Designing a minibinder against a Rokubacteria HPt domain

A histidine, the kind of residue for which histidine phosphotransfer (HPt) domains are named, lies in this largely helical binding site. The target is an HPt domain-containing protein from unclassified Candidatus Rokubacteria, possibly just one domain of it, and the binder has 86 residues. All structures and binding effects here are computed predictions, and none has been measured.

Target sequence: MAGEIPPVDLSAALKSVGGNEELLGELVKIFLEELPRRLDAVRHAVSRGDTEESRRIAHSLKGALTMLGAAEGRALARQVEGLADARQLKAATQLIESFALELERVAAFYRSAQKGNNATP

Starting binder: MSLREVQRRGVNLLRNHPDRPNEVAREIHRLFKEYAEANADDPEGLAKAQAHLRAFLRVILVMPSVPKVNPAEYFAAVDALEARIS

In silico complex, binder last:
Amino acid sequence: MAGEIPPVDLSAALKSVGGNEELLGELVKIFLEELPRRLDAVRHAVSRGDTEESRRIAHSLKGALTMLGAAEGRALARQVEGLADARQLKAATQLIESFALELERVAAFYRSAQKGNNATP
Amino acid sequence: MSLREVQRRGVNLLRNHPDRPNEVAREIHRLFKEYAEANADDPEGLAKAQAHLRAFLRVILVMPSVPKVNPAEYFAAVDALEARIS
């Protein structure tokens, strides 16, 4: 029964887009397309000690995860953003792999959901 | 309404409401949906409209409203999008 709590609350995601399933589908497609690059970027920013870039990427991911109903991912992004804002990037480095794993769980959830739907542009 | 007017309204929504990405995404999608319904017999126009919709939504999702963190970057992305659809 591992993974009984899904990384995404679809009801919350649908509420964020006003119940518009087509809009949510478009946002999910974009999120999945951009995620590898954004994750690499935040890892690099944190590892380099780049507080401004770390904060910026974490804030951006927090917004996307909020819109997509991914509360745990959002909470981790908020923590990374807060640590970057406080210039505590050593602590952010300790968190970054947990954040990466949660982002991958979100992506896997939505890829599975897209397989259950017709592939549409 | 024309595709150009939908695009212009989309750009204005991004510029005027950087703090409200959910509301902006919904309204932009609604405008493109109305365009698509009114132009169902124009597949080339619909493909163009879909590409533009995705470009708008990419700004919202990848460059969410960040006036506190990097507003110049956000508005530069909006300007670049506007230039592409001119």
């Amino acid at each position: 029964m591992a993974g009984e709590i899904p990384p995404v609350d679809l009801s919350a995601a649908l509420k964020s887009v006003g119940g518009n399933e087509e809009l949510l589908g478009e946002l999910v497609k974009i999120f999945l397309e951009e995620l590898p690059r954004r994750l690499d970027a935040v890892r690099h920013a944190v590892s380099r000690g780049d507080t401004e870039e770390s904060r910026r990427i974490a804030h951006s991911l927090k917004g996307a995860l909020t819109m997509l109903g991914a509360a745990e991912g959002r909470a981790l992004a908020r923590q990374v953003e807060g640590l970057a804002d406080a210039r505590q990037l050593k602590a952010a480095t300790q968190l970054i792999e947990s954040f990466a794993l949660e982002l991958e769980r979100v992506a896997a959830f939505y890829r599975s959901a897209q397989k259950g739907n017709n592939a549409t542009p | 309404m024309s595709l150009r007017e939908v695009q212009r309204r989309g750009v204005n929504l991004l510029r005027n409401h950087p703090d409200r990405p959910n509301e902006v995404a919904r309204e932009i999608h609604r405008l493109f949906k109305e365009y698509a319904e009114a132009n169902a017999d124009d597949p080339e126009g619909l493909a163009k409209a879909q590409a533009h919709l995705r470009a708008f939504l990419r700004v919202i999702l990848v460059m969410p409203s960040v006036p506190k963190v990097n507003p110049a970057e956000y508005f530069a992305a909006v300007d670049a999008l506007e230039a592409r659809i001119s």

Each trial mutates the baseline, the best design so far. Residues belong to the binder unless marked as the target's.

Trial 1. In helix 3, R54 forms a salt bridge with target E26, and L57 packs against target L23, E26 and L27. What do R54E and L57E do?

Result: The design ranks far lower, with no reliable pose. Both mutations put negative charge near target E26, and one removes a hydrophobic anchor, so either could be responsible.

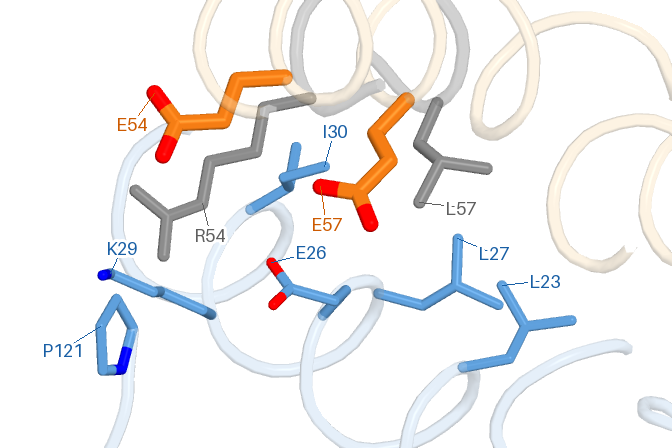
R54E and L57E overlaid on the earlier pose near target L23, E26 and L27, with old side chains gray, new ones orange and target residues blue. Dashes in these pictures mark polar contacts in a single prediction; only those that persist from model to model count as bonds in the text.

Trial 2. V66 in helix 3 grazes target H59, while E73 in helix 4 pairs with target R56. How do V66E and E73D fare?

Result: The rank is about the same, and the baseline stays. E66 rests against target H59, and the shorter D73 still makes the salt bridge.

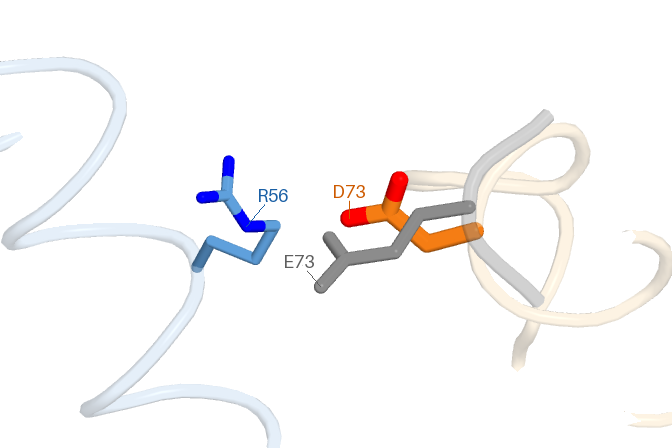
E73D beside target R56.

Trial 3. A25 in helix 2 lies against target L23, and E73 bridges to target R56. What follows from A25E with E73N?

Result: This variant ranks far lower and finds no dependable pose. A charged side chain probably fits poorly where alanine met leucine, though N73 also gives up its charge.

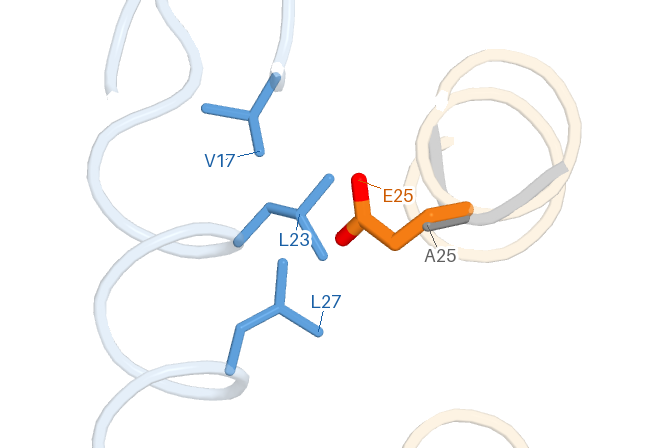
A25E overlaid on the earlier pose near target V17, L23 and L27.

Trial 4. In helix 3, V62 touches target E34 and R38, and its backbone hydrogen-bonds to target S60. V69 contacts target R56 and H59. What happens with V62F and V69E?

Result: The pair ranks higher and becomes the baseline. F62 keeps valine's contacts and also reaches target F31 and A64, while E69 forms a salt bridge with target R55. Fuller hydrophobic packing and the new charge pair may both help.

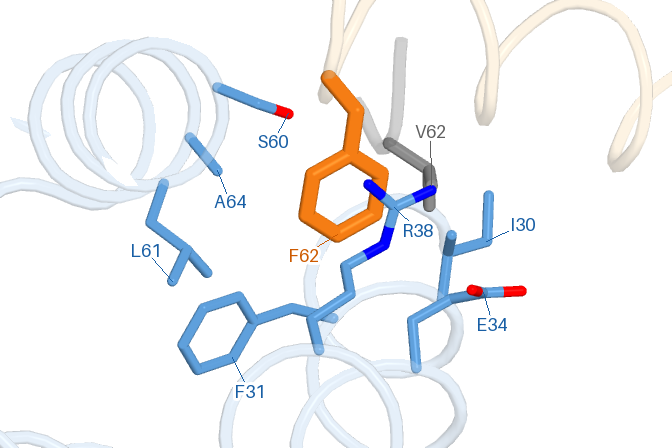
V62F among target F31, E34, R38, S60 and A64.

Trial 5. In helix 3, R58 lies on target I30 and pairs with target E34. L61 nestles among target L27, I30, F31, A64 and M67. How do R58P and L61F compare?

Result: They rank far lower. F61 additionally reaches target L68, but F62 loses target F31, suggesting crowding. Proline also removes the salt bridge and may strain the helix.

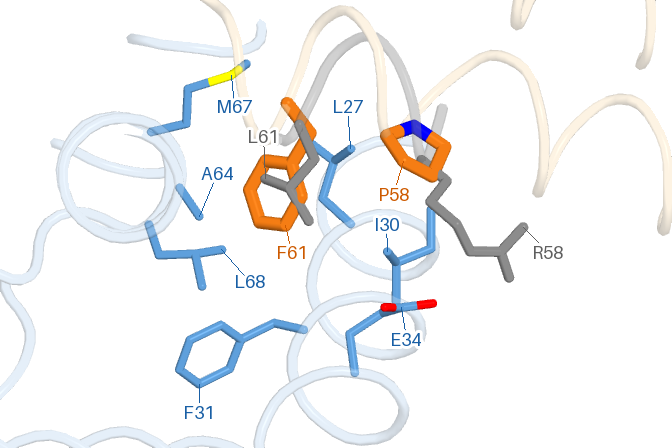
L61F and R58P near target L27, I30, F31, E34 and L68.

Trial 6. G45 in helix 3 has no lasting target contact, and E73 lies against target R56 in a salt bridge. What about G45D with E73D?

Result: The ranking hardly moves, so neither is kept. D45 stays clear of the target, and aspartate again preserves the charge pair at position 73.

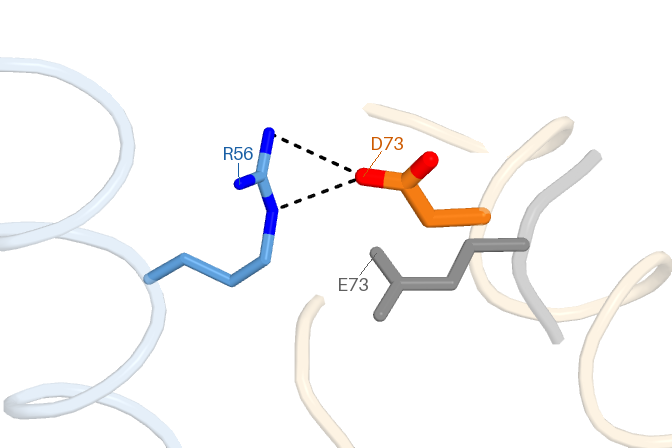
E73D next to target R56.

Trial 7. R54 now pairs with target E26 and E33, and L61 occupies the hydrophobic patch around target F31. Where do R54Q and L61N leave the design?

Result: It ranks far lower. Q54 trades its salt bridges for a hydrogen bond to target E26 and contact with target I30. N61 loses target I30, F31 and M67. A small polar amide likely suits this patch poorly, though the lost charge may matter too.

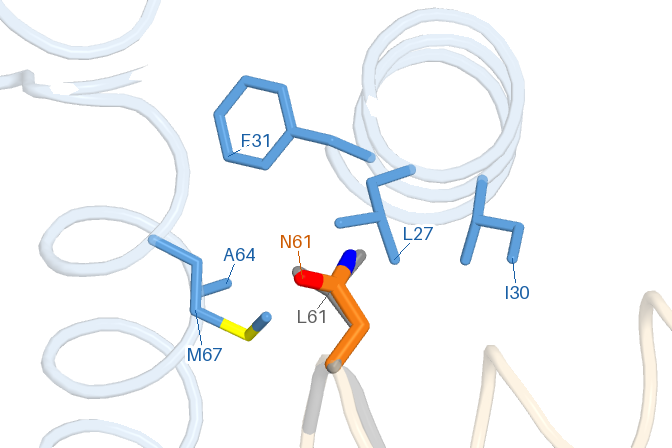
L61N facing target L27, I30, F31, A64 and M67.

Trial 8. N22 in helix 2 hydrogen-bonds to the backbone of target S16, and F62 packs against target F31, E34, R38 and A64. What do N22S and F62Q bring?

Result: A lower rank. S22 only brushes target S16 and M67. Q62 hydrogen-bonds to target E34, but that apparently cannot make up for the lost ring packing and the lost bond at position 22.

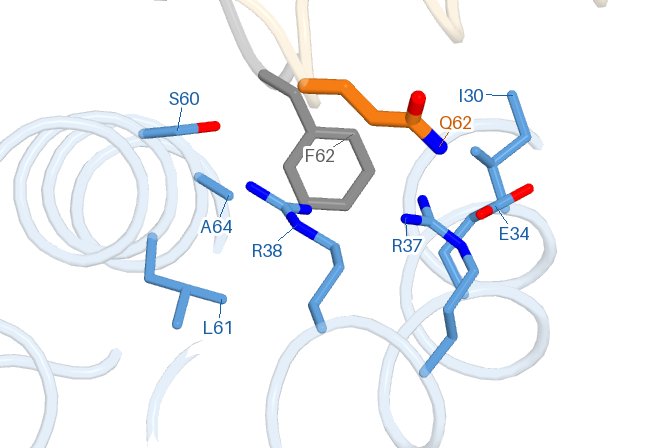
F62Q near target E34, R38, S60 and A64.

Trial 9. R20, in a loop, makes no steady contact, while F62 reaches target F31 and A64. How does R20E with F62V perform?

Result: The variant ranks lower. E20 also stays off the target, and V62 falls short of target F31 and A64. This near-isolated reversal suggests that phenylalanine contributed to the gain in trial 4.

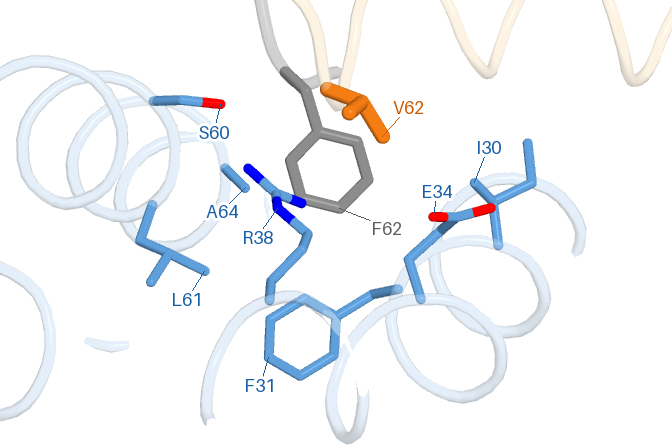
F62V among target F31, E34, R38 and A64.

Trial 10. L57 contacts target L23, E26, L27 and I30, and E73 pairs with target R56. What is the effect of L57E and E73T?

Result: Together they rank lower. E57 loses target L23 and I30 and sits near the like charge of target E26, which no longer bonds to Q50 or R54. T73 leaves the interface. Repulsion and thinner packing at position 57 are plausible causes.

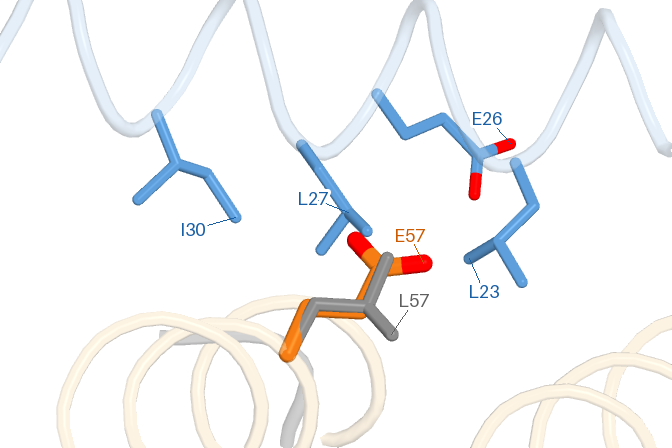
L57E beside target L23, E26, L27 and I30.

Trial 11. Q50 in helix 3 hydrogen-bonds to target E26, and F62 sits between target F31, E34, R38 and A64. What comes of Q50I and F62K?

Result: The design ranks lower. I50 makes no stable contact, and K62 retains only the backbone bond to target S60, forming no salt bridge with target E34. Either loss could account for the drop.

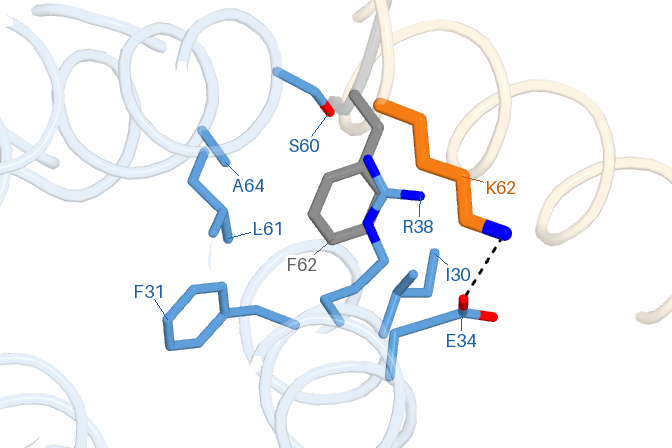
F62K near target F31, E34, R38 and S60.

Trial 12. R58 touches target I30 and pairs with target E34, while L61 packs around target F31. How do R58L and L61F turn out?

Result: Far lower in rank. L58 keeps target I30 but cannot form the salt bridge. As in trial 5, F61 reaches target L68 while F62 loses target F31. Proline therefore is not needed for such a drop, but the bulkier ring and the missing arginine remain inseparable.

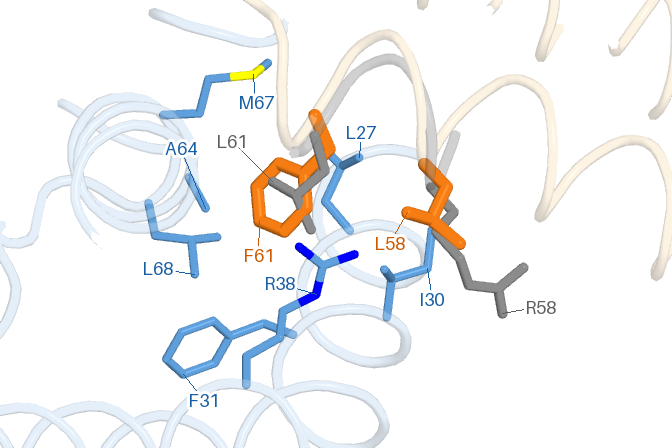
L61F and R58L near target L27, I30, F31, M67 and L68.

Trial 13. P64 and P67 lie in helix 3, neither in steady contact with the target. What do P64A and P67Y do?

Result: The variant ranks higher and is the new baseline. Neither new side chain holds a target contact, but S65 gains a backbone hydrogen bond with target H59, and E69 now packs against that histidine. Removing the prolines may let this stretch settle closer, though neither mutation is tested alone.

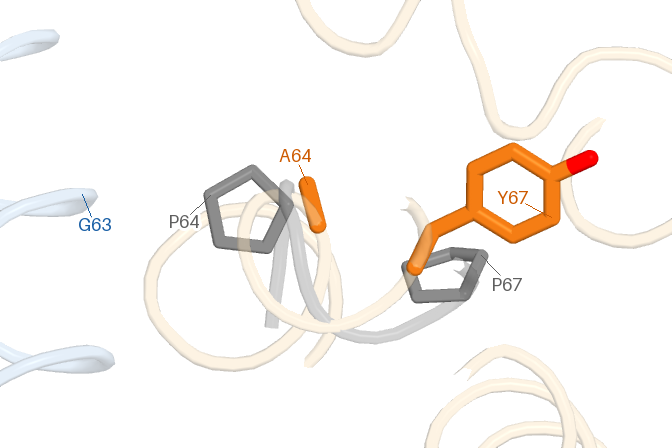
P64A and P67Y with target G63.

Trial 14. N22 touches target S16 and bonds to its backbone, and F62 packs against target F31, E34, R38 and A64. What about N22Y with F62Q?

Result: This pair ranks lower. Y22 lies against target S16 and M67 without the hydrogen bond, and Q62 keeps only its backbone bond to target S60. As in trial 8, lost ring packing is a likely cause, although position 22 changes too.

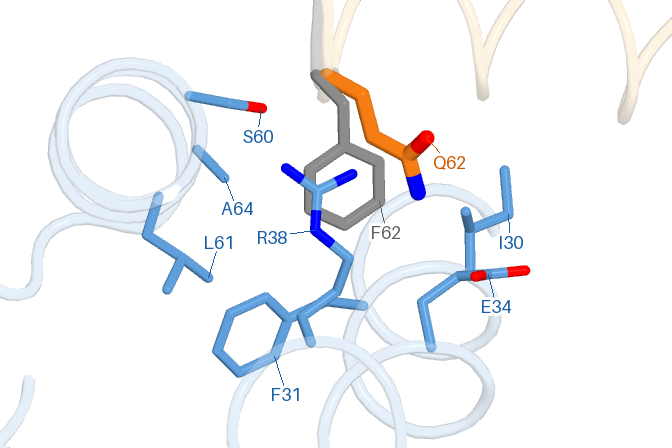
F62Q among target F31, E34, R38, S60 and A64.

Trial 15. R26 in helix 2 lies across target V17 and L23, and E73 bridges to target R56. How do R26M and E73A fare?

Result: The rank is essentially unchanged, and the baseline stands. M26 makes the same contacts, suggesting that arginine's hydrocarbon portion does the work. A73 loses the salt bridge at no evident cost, which points toward A25E and L57E as the main liabilities in trials 3 and 10.

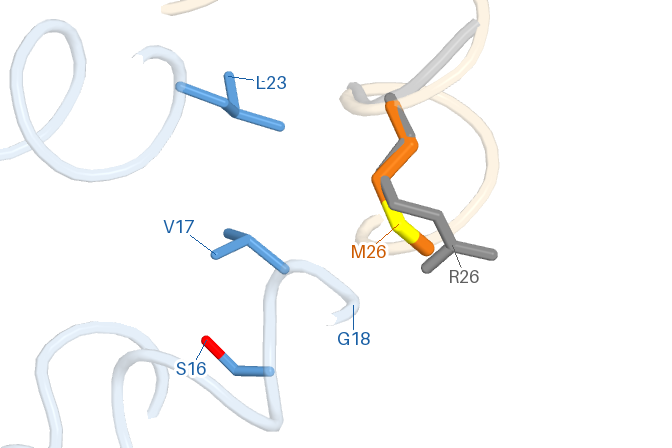
R26M beside target V17 and L23.

Trial 16. L57 packs against target L23, E26, L27 and I30, and F62 against target F31, E34, R38 and A64. What follows from L57R and F62M?

Result: The design ranks far lower and adopts a different pose. R57 has no steady contact, while M62 shifts to target L27, G63, A64 and M67. Changing both hydrophobic anchors probably unseats helix 3.

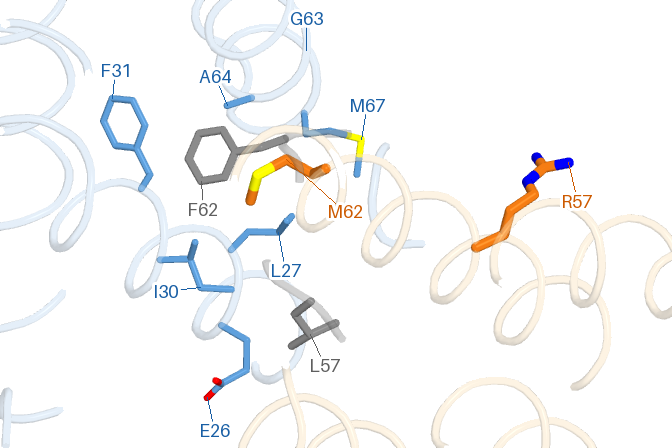
F62M and L57R near target E26, L27, F31, A64 and M67.

The best design overall comes from trial 13 and carries V62F, P64A, P67Y and V69E. It ranks far higher than the start, with a confidently predicted interface.

Final binder: MSLREVQRRGVNLLRNHPDRPNEVAREIHRLFKEYAEANADDPEGLAKAQAHLRAFLRVILFMASVYKENPAEYFAAVDALEARIS

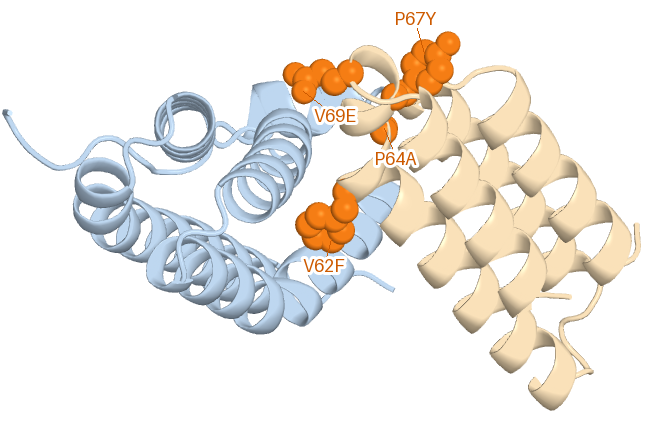
The final complex, with the target pale blue, the binder pale orange and side chains that differ from the start as orange spheres.

The predictions favor a hydrophobic core on helix 3: leucines at 57 and 61 covering target L23, L27, I30, F31 and M67, and phenylalanine at 62 reaching target F31 and A64. Around it, they favor arginines at 54 and 58 facing the target's acidic E26, E33 and E34, hydrogen bonds from N22 and Q50, and glutamate at 69 near target R55. Replacing the prolines at 64 and 67 is also favored. Position 26 accepts methionine as well as arginine, and the salt bridge at 73 appears dispensable. Because mutations came in pairs, individual effects remain inferences, but the predictions argue against charge at 57, a polar or bulkier residue at 61, giving up the ring at 62, and glutamate at 25 or 54.